The target is a bacterial four-helix bundle protein. Its binding site is a mostly helical surface, with greasy residues such as L20, M21, L75 and Y100 lying among charged ones such as E72, E78 and K99, bordered by a loop carrying F90.

Target sequence: MTENFQHKELAQGRWFSFDLMEQLGNIGSEVNRAINWKNKSDKQRSTNAFHRALELIYLTVEDKKNRKRLHEILLMREALCDFFVGQNQFKSTDQSWQKYFLQFGYAARRNRL

The starting binder was a 122-residue nanobody: QVQLVESGGGVVQAGGSLRLSCAASGSGITILSMAWYRQAPGNVRRLVAAIFGSGGTTNYEDSVRGRFTISRDNAENTVSLQMNSLKPEDTAIYYCNVAAVNPRRRRLYLSWGQGTQVTVSS

Computed backbone of the complex, before any changes:
Amino acid sequence: MTENFQHKELAQGRWFSFDLMEQLGNIGSEVNRAINWKNKSDKQRSTNAFHRALELIYLTVEDKKNRKRLHEILLMREALCDFFVGQNQFKSTDQSWQKYFLQFGYAARRNRL
Amino acid sequence: QVQLVESGGGVVQAGGSLRLSCAASGSGITILSMAWYRQAPGNVRRLVAAIFGSGGTTNYEDSVRGRFTISRDNAENTVSLQMNSLKPEDTAIYYCNVAAVNPRRRRLYLSWGQGTQVTVSS
Repeated sequence: MTENFQHKELAQGRWFSFDLMEQLGNIGSEVNRAINWKNKSDKQRSTNAFHRALELIYLTVEDKKNRKRLHEILLMREALCDFFVGQNQFKSTDQSWQKYFLQFGYAARRNRL
Repeated sequence: QVQLVESGGGVVQAGGSLRLSCAASGSGITILSMAWYRQAPGNVRRLVAAIFGSGGTTNYEDSVRGRFTISRDNAENTVSLQMNSLKPEDTAIYYCNVAAVNPRRRRLYLSWGQGTQVTVSS
């Protein structure tokens, strides 16, 4: 359920008009913000950006056109949560996440939030 | 670990075509994305094309859109780049990149191939 979503307009339909590459690009923008604020020692803004990324991932999981891709999306979410709020057992880094999401940036430019 | 084997590079005249291939192998991995990057002499490595997960969703650099096609064979974990209407500006070392997870080992891999040279002569 999308109650208390920071992205209420997106939850009402606009997000679902984006294809998965565009959705991943926008998620990556929030992840990059979270990393940048973390590196500036601003925990509040970092946590807020990470929560916005999780909200977008939730909407992406709810998008029926992504049904055949859910396994990959949920594994990405698990590794991302492990990085930001877990013990980093997946051994990811700032750079690995930034490079991973860079792949989707061109698609996100077409439908930037 | 994820191992990558690249092939298909070479020398071709402008207007020609080449097909690059990259096979990813590793025990217990799920591929999150596969991509091609390129690096011209004196420049940084830049994204050319990417494909997410098991396929169907692609992203292209603007200068190659309409000329290059990325595709994936899920049974073989192989990504290919069909390069048509090649220009001298496409001359570069092309690198395969794979993002993968082993959920049992709880390990994320971001792996690069060794690179394959593409040379487009006028």

Numbering runs sequentially along each chain, without an antibody scheme, and all mutations are in the binder. Every structure and every effect on binding here was computed, not measured. Each mutant was built on the best design so far, the incumbent, and compared with it.

The first mutant paired T30->Q in CDR1 with T57->W in CDR2, and it underperformed in silico. The threonines had rested on the target's L75 and on its L20 and M21, respectively. Larger side chains may have crowded those spots, but the mutant could not be placed reliably on the target.

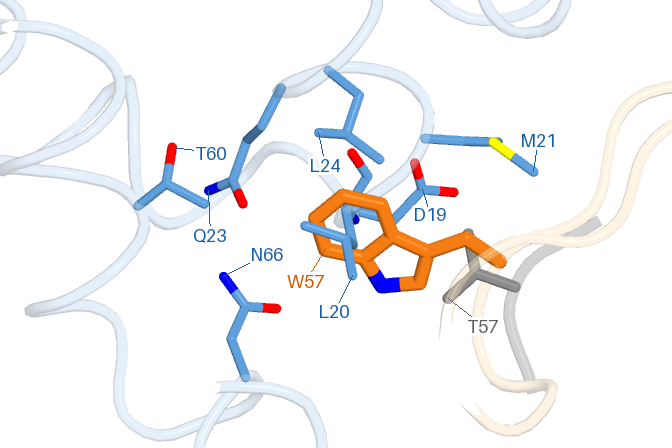
T57->W overlaid on the earlier pose near target L20 and M21, with the old side chain gray, the new one orange and target residues blue. In every panel, a dashed line is a polar contact in that particular model; only those that persist from model to model count as bonds in the text.

T57->N with N59->I, both in CDR2, was expected to hurt. Binder N59 had lain against target M21 and Y106 and hydrogen-bonded to the backbone of Q103 and A107. An isoleucine side chain cannot make such bonds, while asparagine at 57 offers less greasy surface. No dependable pose emerged to test either idea.

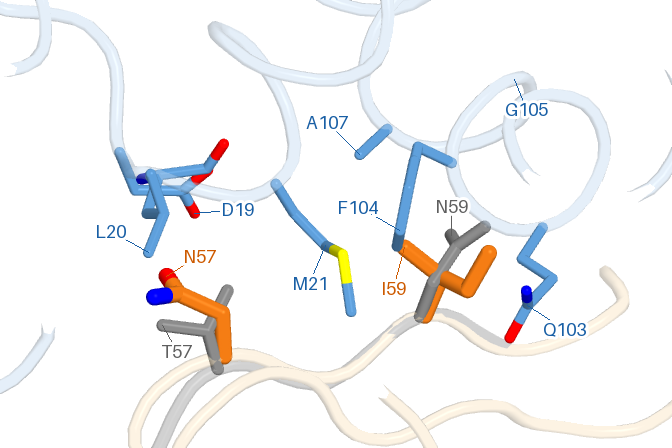
T57->N and N59->I overlaid on the earlier pose, near target L20, M21, Q103 and A107.

Combining I51->F in CDR2 with L108->V in CDR3 gave what was expected to be a weaker binder. Binder I51 had only grazed target M21, whereas L108 sat against target S92 and W97 and shared a backbone hydrogen bond with F90. Valine may be too short there, though the pose was uncertain.

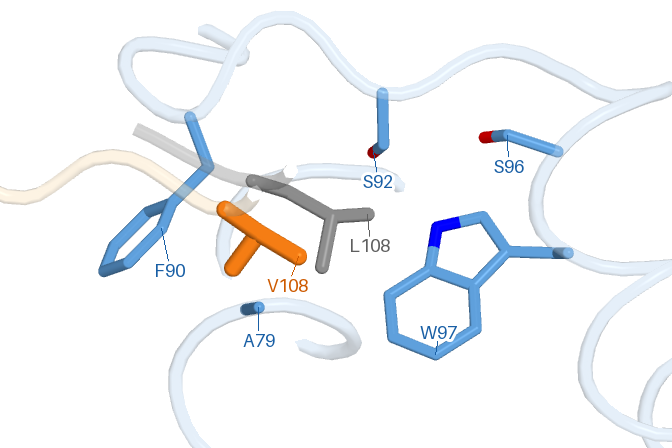
L108->V overlaid on the earlier pose, beside target F90, S92 and W97.

L32->M in CDR1, together with N59->V, underperformed in silico and had no trustworthy pose. Binder L32 had nestled against target E72 and Y100. Methionine might fit there less snugly, and valine again removed the hydrogen-bonding amide at 59.

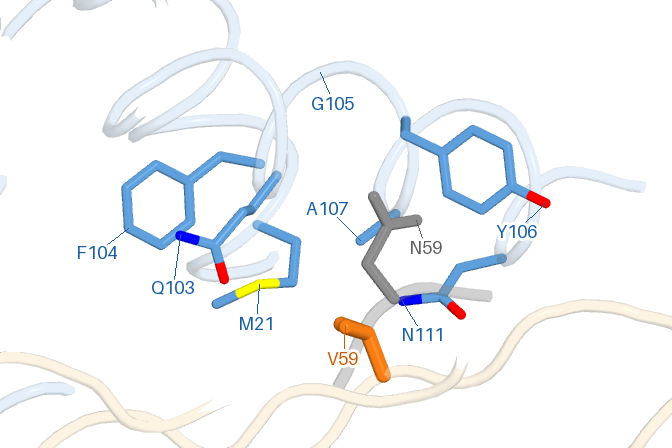
N59->V with target M21, Q103, Y106 and A107.

L32->I with L108->M was also expected to hurt. Both swaps kept the side chains greasy but changed their shape, one facing target Y100 and the other W97. Shape may therefore matter, although the complex was too uncertain to show how.

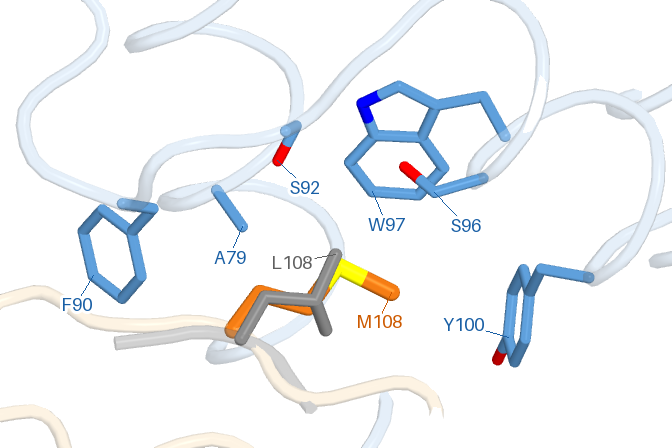
L108->M among target F90, S92, W97 and Y100.

The mutant carrying G55->P in CDR2 and R106->G in CDR3 was expected to bind more weakly. Binder R106 had formed salt bridges with target E78 and D82, hydrogen-bonded to Q89 and leaned on F90, all of which needs a side chain. Proline could also have disturbed the backbone hydrogen bond from 55 to target R69. The mutant's pose was unresolved.

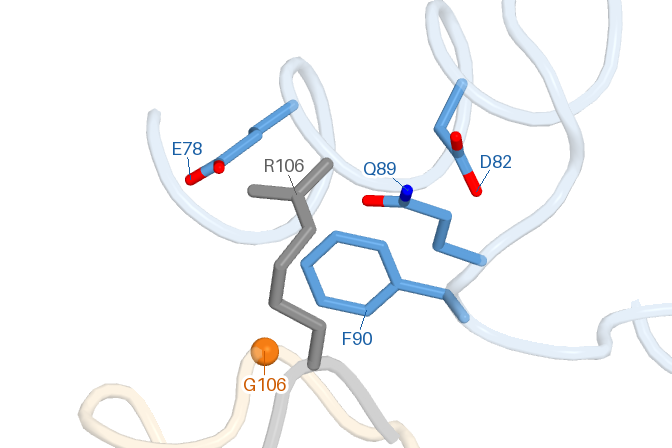
R106->G overlaid on the earlier pose, facing target E78, D82, Q89 and F90.

L32->F with G55->P underperformed in silico, again without a reliable pose. The ring might fit poorly against target E72 and Y100, but the proline alone could have been responsible.

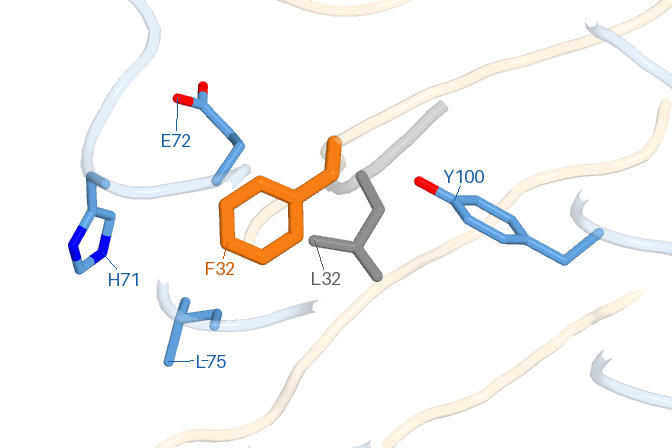
L32->F overlaid on the earlier pose, near target E72, L75 and Y100.

G56->T in CDR2 with L108->F was expected to help, and this mutant became the incumbent. Binder F108 kept the backbone bond to target F90 and the contacts with S92 and W97, and also reached S96 and Y100. A broad ring plausibly suits this aromatic pocket. Position 56 still only brushed target R69, and binder G55 lost its bond to that residue. The contacts point to F108, but the mutations were not tested apart.

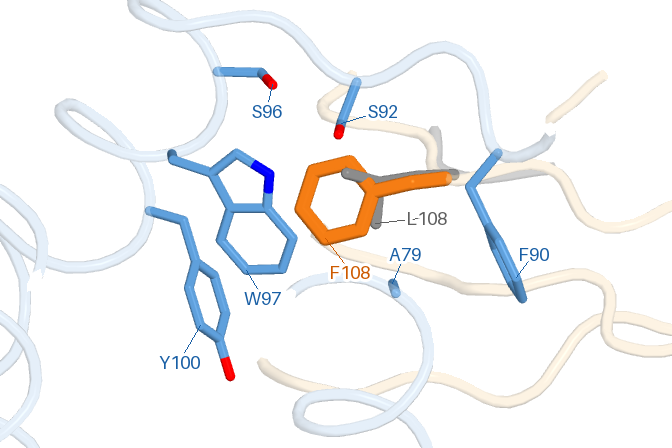
L108->F among target F90, S92, S96, W97 and Y100.

V101->I with F108->L, both in CDR3, was expected to be a much weaker binder. Binder V101 had touched target F90, so both changes bore on the same region. Removing the ring probably cost packing, and isoleucine may have added crowding, but no convincing pose was found.

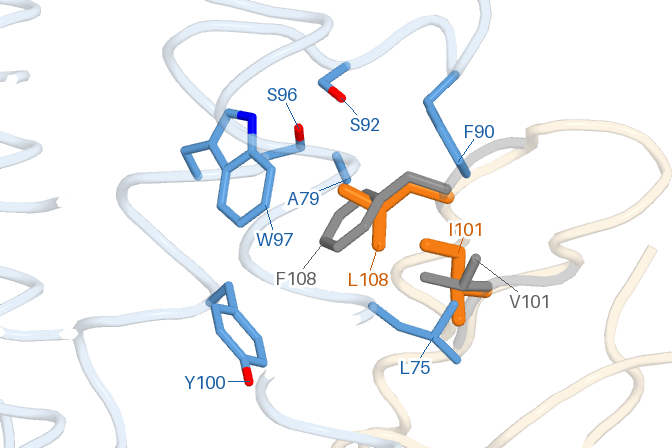
V101->I and F108->L, with target L75, F90, W97 and Y100.

A50->P and T57->I in CDR2 badly underperformed in silico, leaving the placement in doubt. Binder A50 had sat against target Q103, and proline could distort its strand. Isoleucine lacks the hydroxyl of T57, which in this incumbent hydrogen-bonded to target R69.

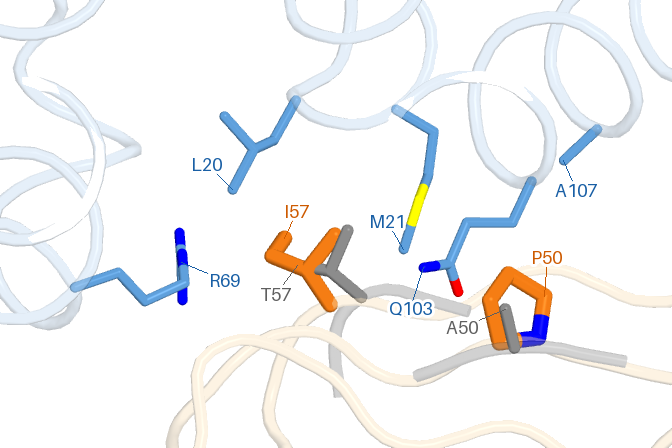
A50->P and T57->I, with target L20, M21, R69 and Q103.

R107->V in CDR3 with F108->L was expected to hurt greatly. The long arm of binder R107 had lain along target K91. Shortening it while shrinking its neighbor may have loosened the hold on that target loop, though the new contacts could not be established.

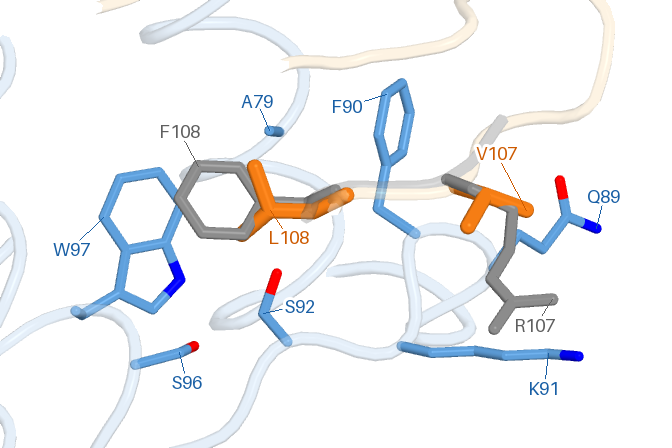
R107->V and F108->L beside target F90, K91 and W97.

S33->E in CDR1 with F108->Y fell far behind the incumbent in silico and gave no credible pose. Binder S33 had hydrogen-bonded to target Q103, where glutamate would bring bulk and charge. Tyrosine's hydroxyl might also be awkward to bury near target W97.

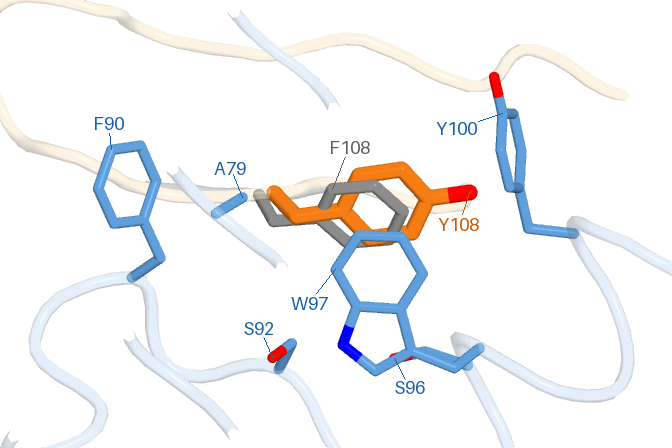
F108->Y overlaid on the earlier pose, near target F90, W97 and Y100.

T57->A with L110->M in CDR3 was expected to be a much stronger binder, and it took over as incumbent. Alanine stayed against target L20 and M21 but gave up the bond to R69. Methionine touched target S96, K99 and Y100, just as leucine had. These contacts do not explain the gain. Elsewhere, binder L32 gained a backbone hydrogen bond to target Y100, S33 settled against that same residue, and framework Y37 bonded to target Q103, suggesting a subtly better seating.

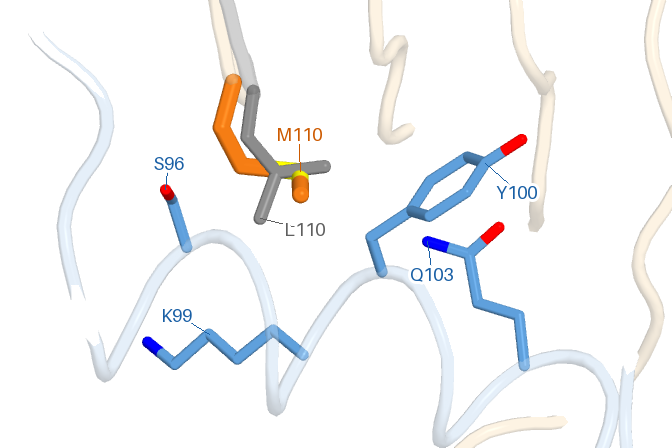
L110->M beside target S96, K99, Y100 and Q103.

R107->W with F108->L underperformed heavily in silico. The pair replaced the flexible arm lying on target K91 with a rigid ring, and removed the phenylalanine that met target F90, S92, S96 and W97. Either could matter, and the pose was too doubtful to say.

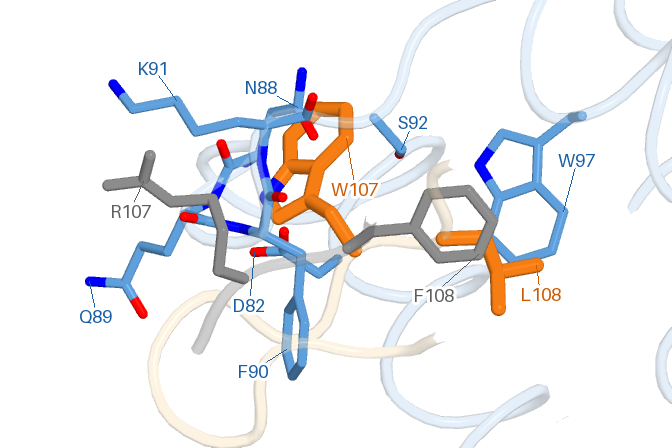
R107->W and F108->L overlaid on the earlier pose, near target F90, K91 and W97.

A57->T with F108->L was expected to hurt severely. Threonine met target L20 and M21 as alanine had. Leucine kept the backbone bond to target F90 but no longer packed against F90 or S96. Binder L32 also lost touch with target M76 and lost its bond to Y100, while S33 slipped off Y100. An underfilled pocket at 108 may have unsettled CDR1 as well.

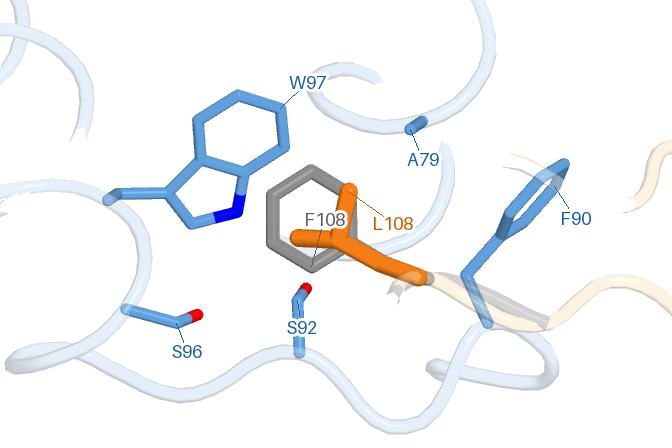
F108->L with target F90, S92, S96 and W97.

A57->T with M110->D outperformed the incumbent in silico and replaced it. Position 57 kept its contacts, while aspartate traded methionine's packing for a salt bridge with target K99. Binder N97 switched its hydrogen bond from target Q103 to K99, and framework L47 lost contact with target Y106. With T57 restored, this design differed from the G56->T, L108->F incumbent only by L110->D, so its predicted advantage over that design belongs to the aspartate, probably through charge pairing.

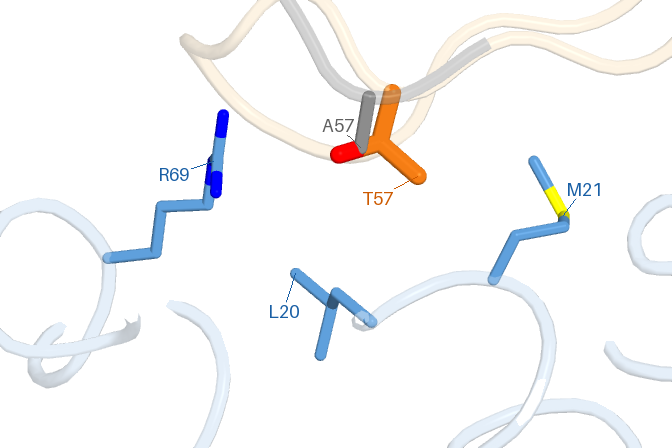
A57->T beside target L20, M21 and R69.

That mutant was the best overall. It carried G56->T, L108->F and L110->D, had a confidently modelled interface, and was expected to be a much stronger binder than the start.

Final sequence: QVQLVESGGGVVQAGGSLRLSCAASGSGITILSMAWYRQAPGNVRRLVAAIFGSGTTTNYEDSVRGRFTISRDNAENTVSLQMNSLKPEDTAIYYCNVAAVNPRRRRFYDSWGQGTQVTVSS

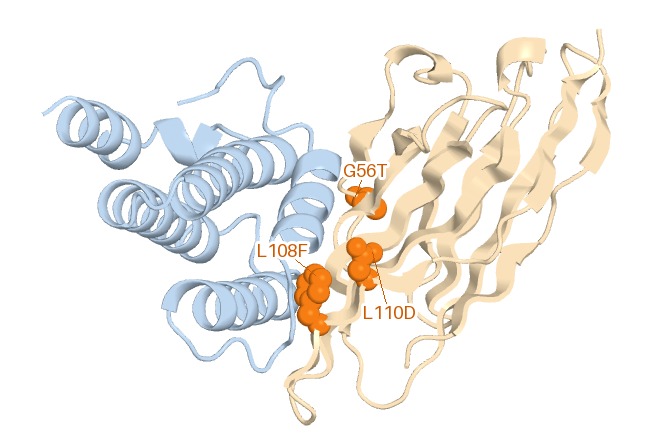
The final complex, with the target pale blue, the binder pale orange and the side chains that differ from the start as orange spheres.

For this target, the predictions favor phenylalanine at binder position 108, filling the pocket around target F90 and W97, and an acidic side chain at 110, facing target K99. Position 57 accepted a small residue, alanine or threonine, against target L20 and M21.

The favored designs also kept binder F52 in the patch around target L20, L24, I73 and F104, though it was never varied. They retained leucine at 32 against target Y100, small or polar hydrogen-bonding residues at 33 and 59 near target Q103, and arginine at 106 opposite target E78 and D82.

The predictions argue against replacing F108, adding bulk at 57, making 59 greasy, reshaping 32, swapping out R107 or putting proline in CDR2. Those mutations always came in pairs, so each warning is an inference rather than an isolated effect.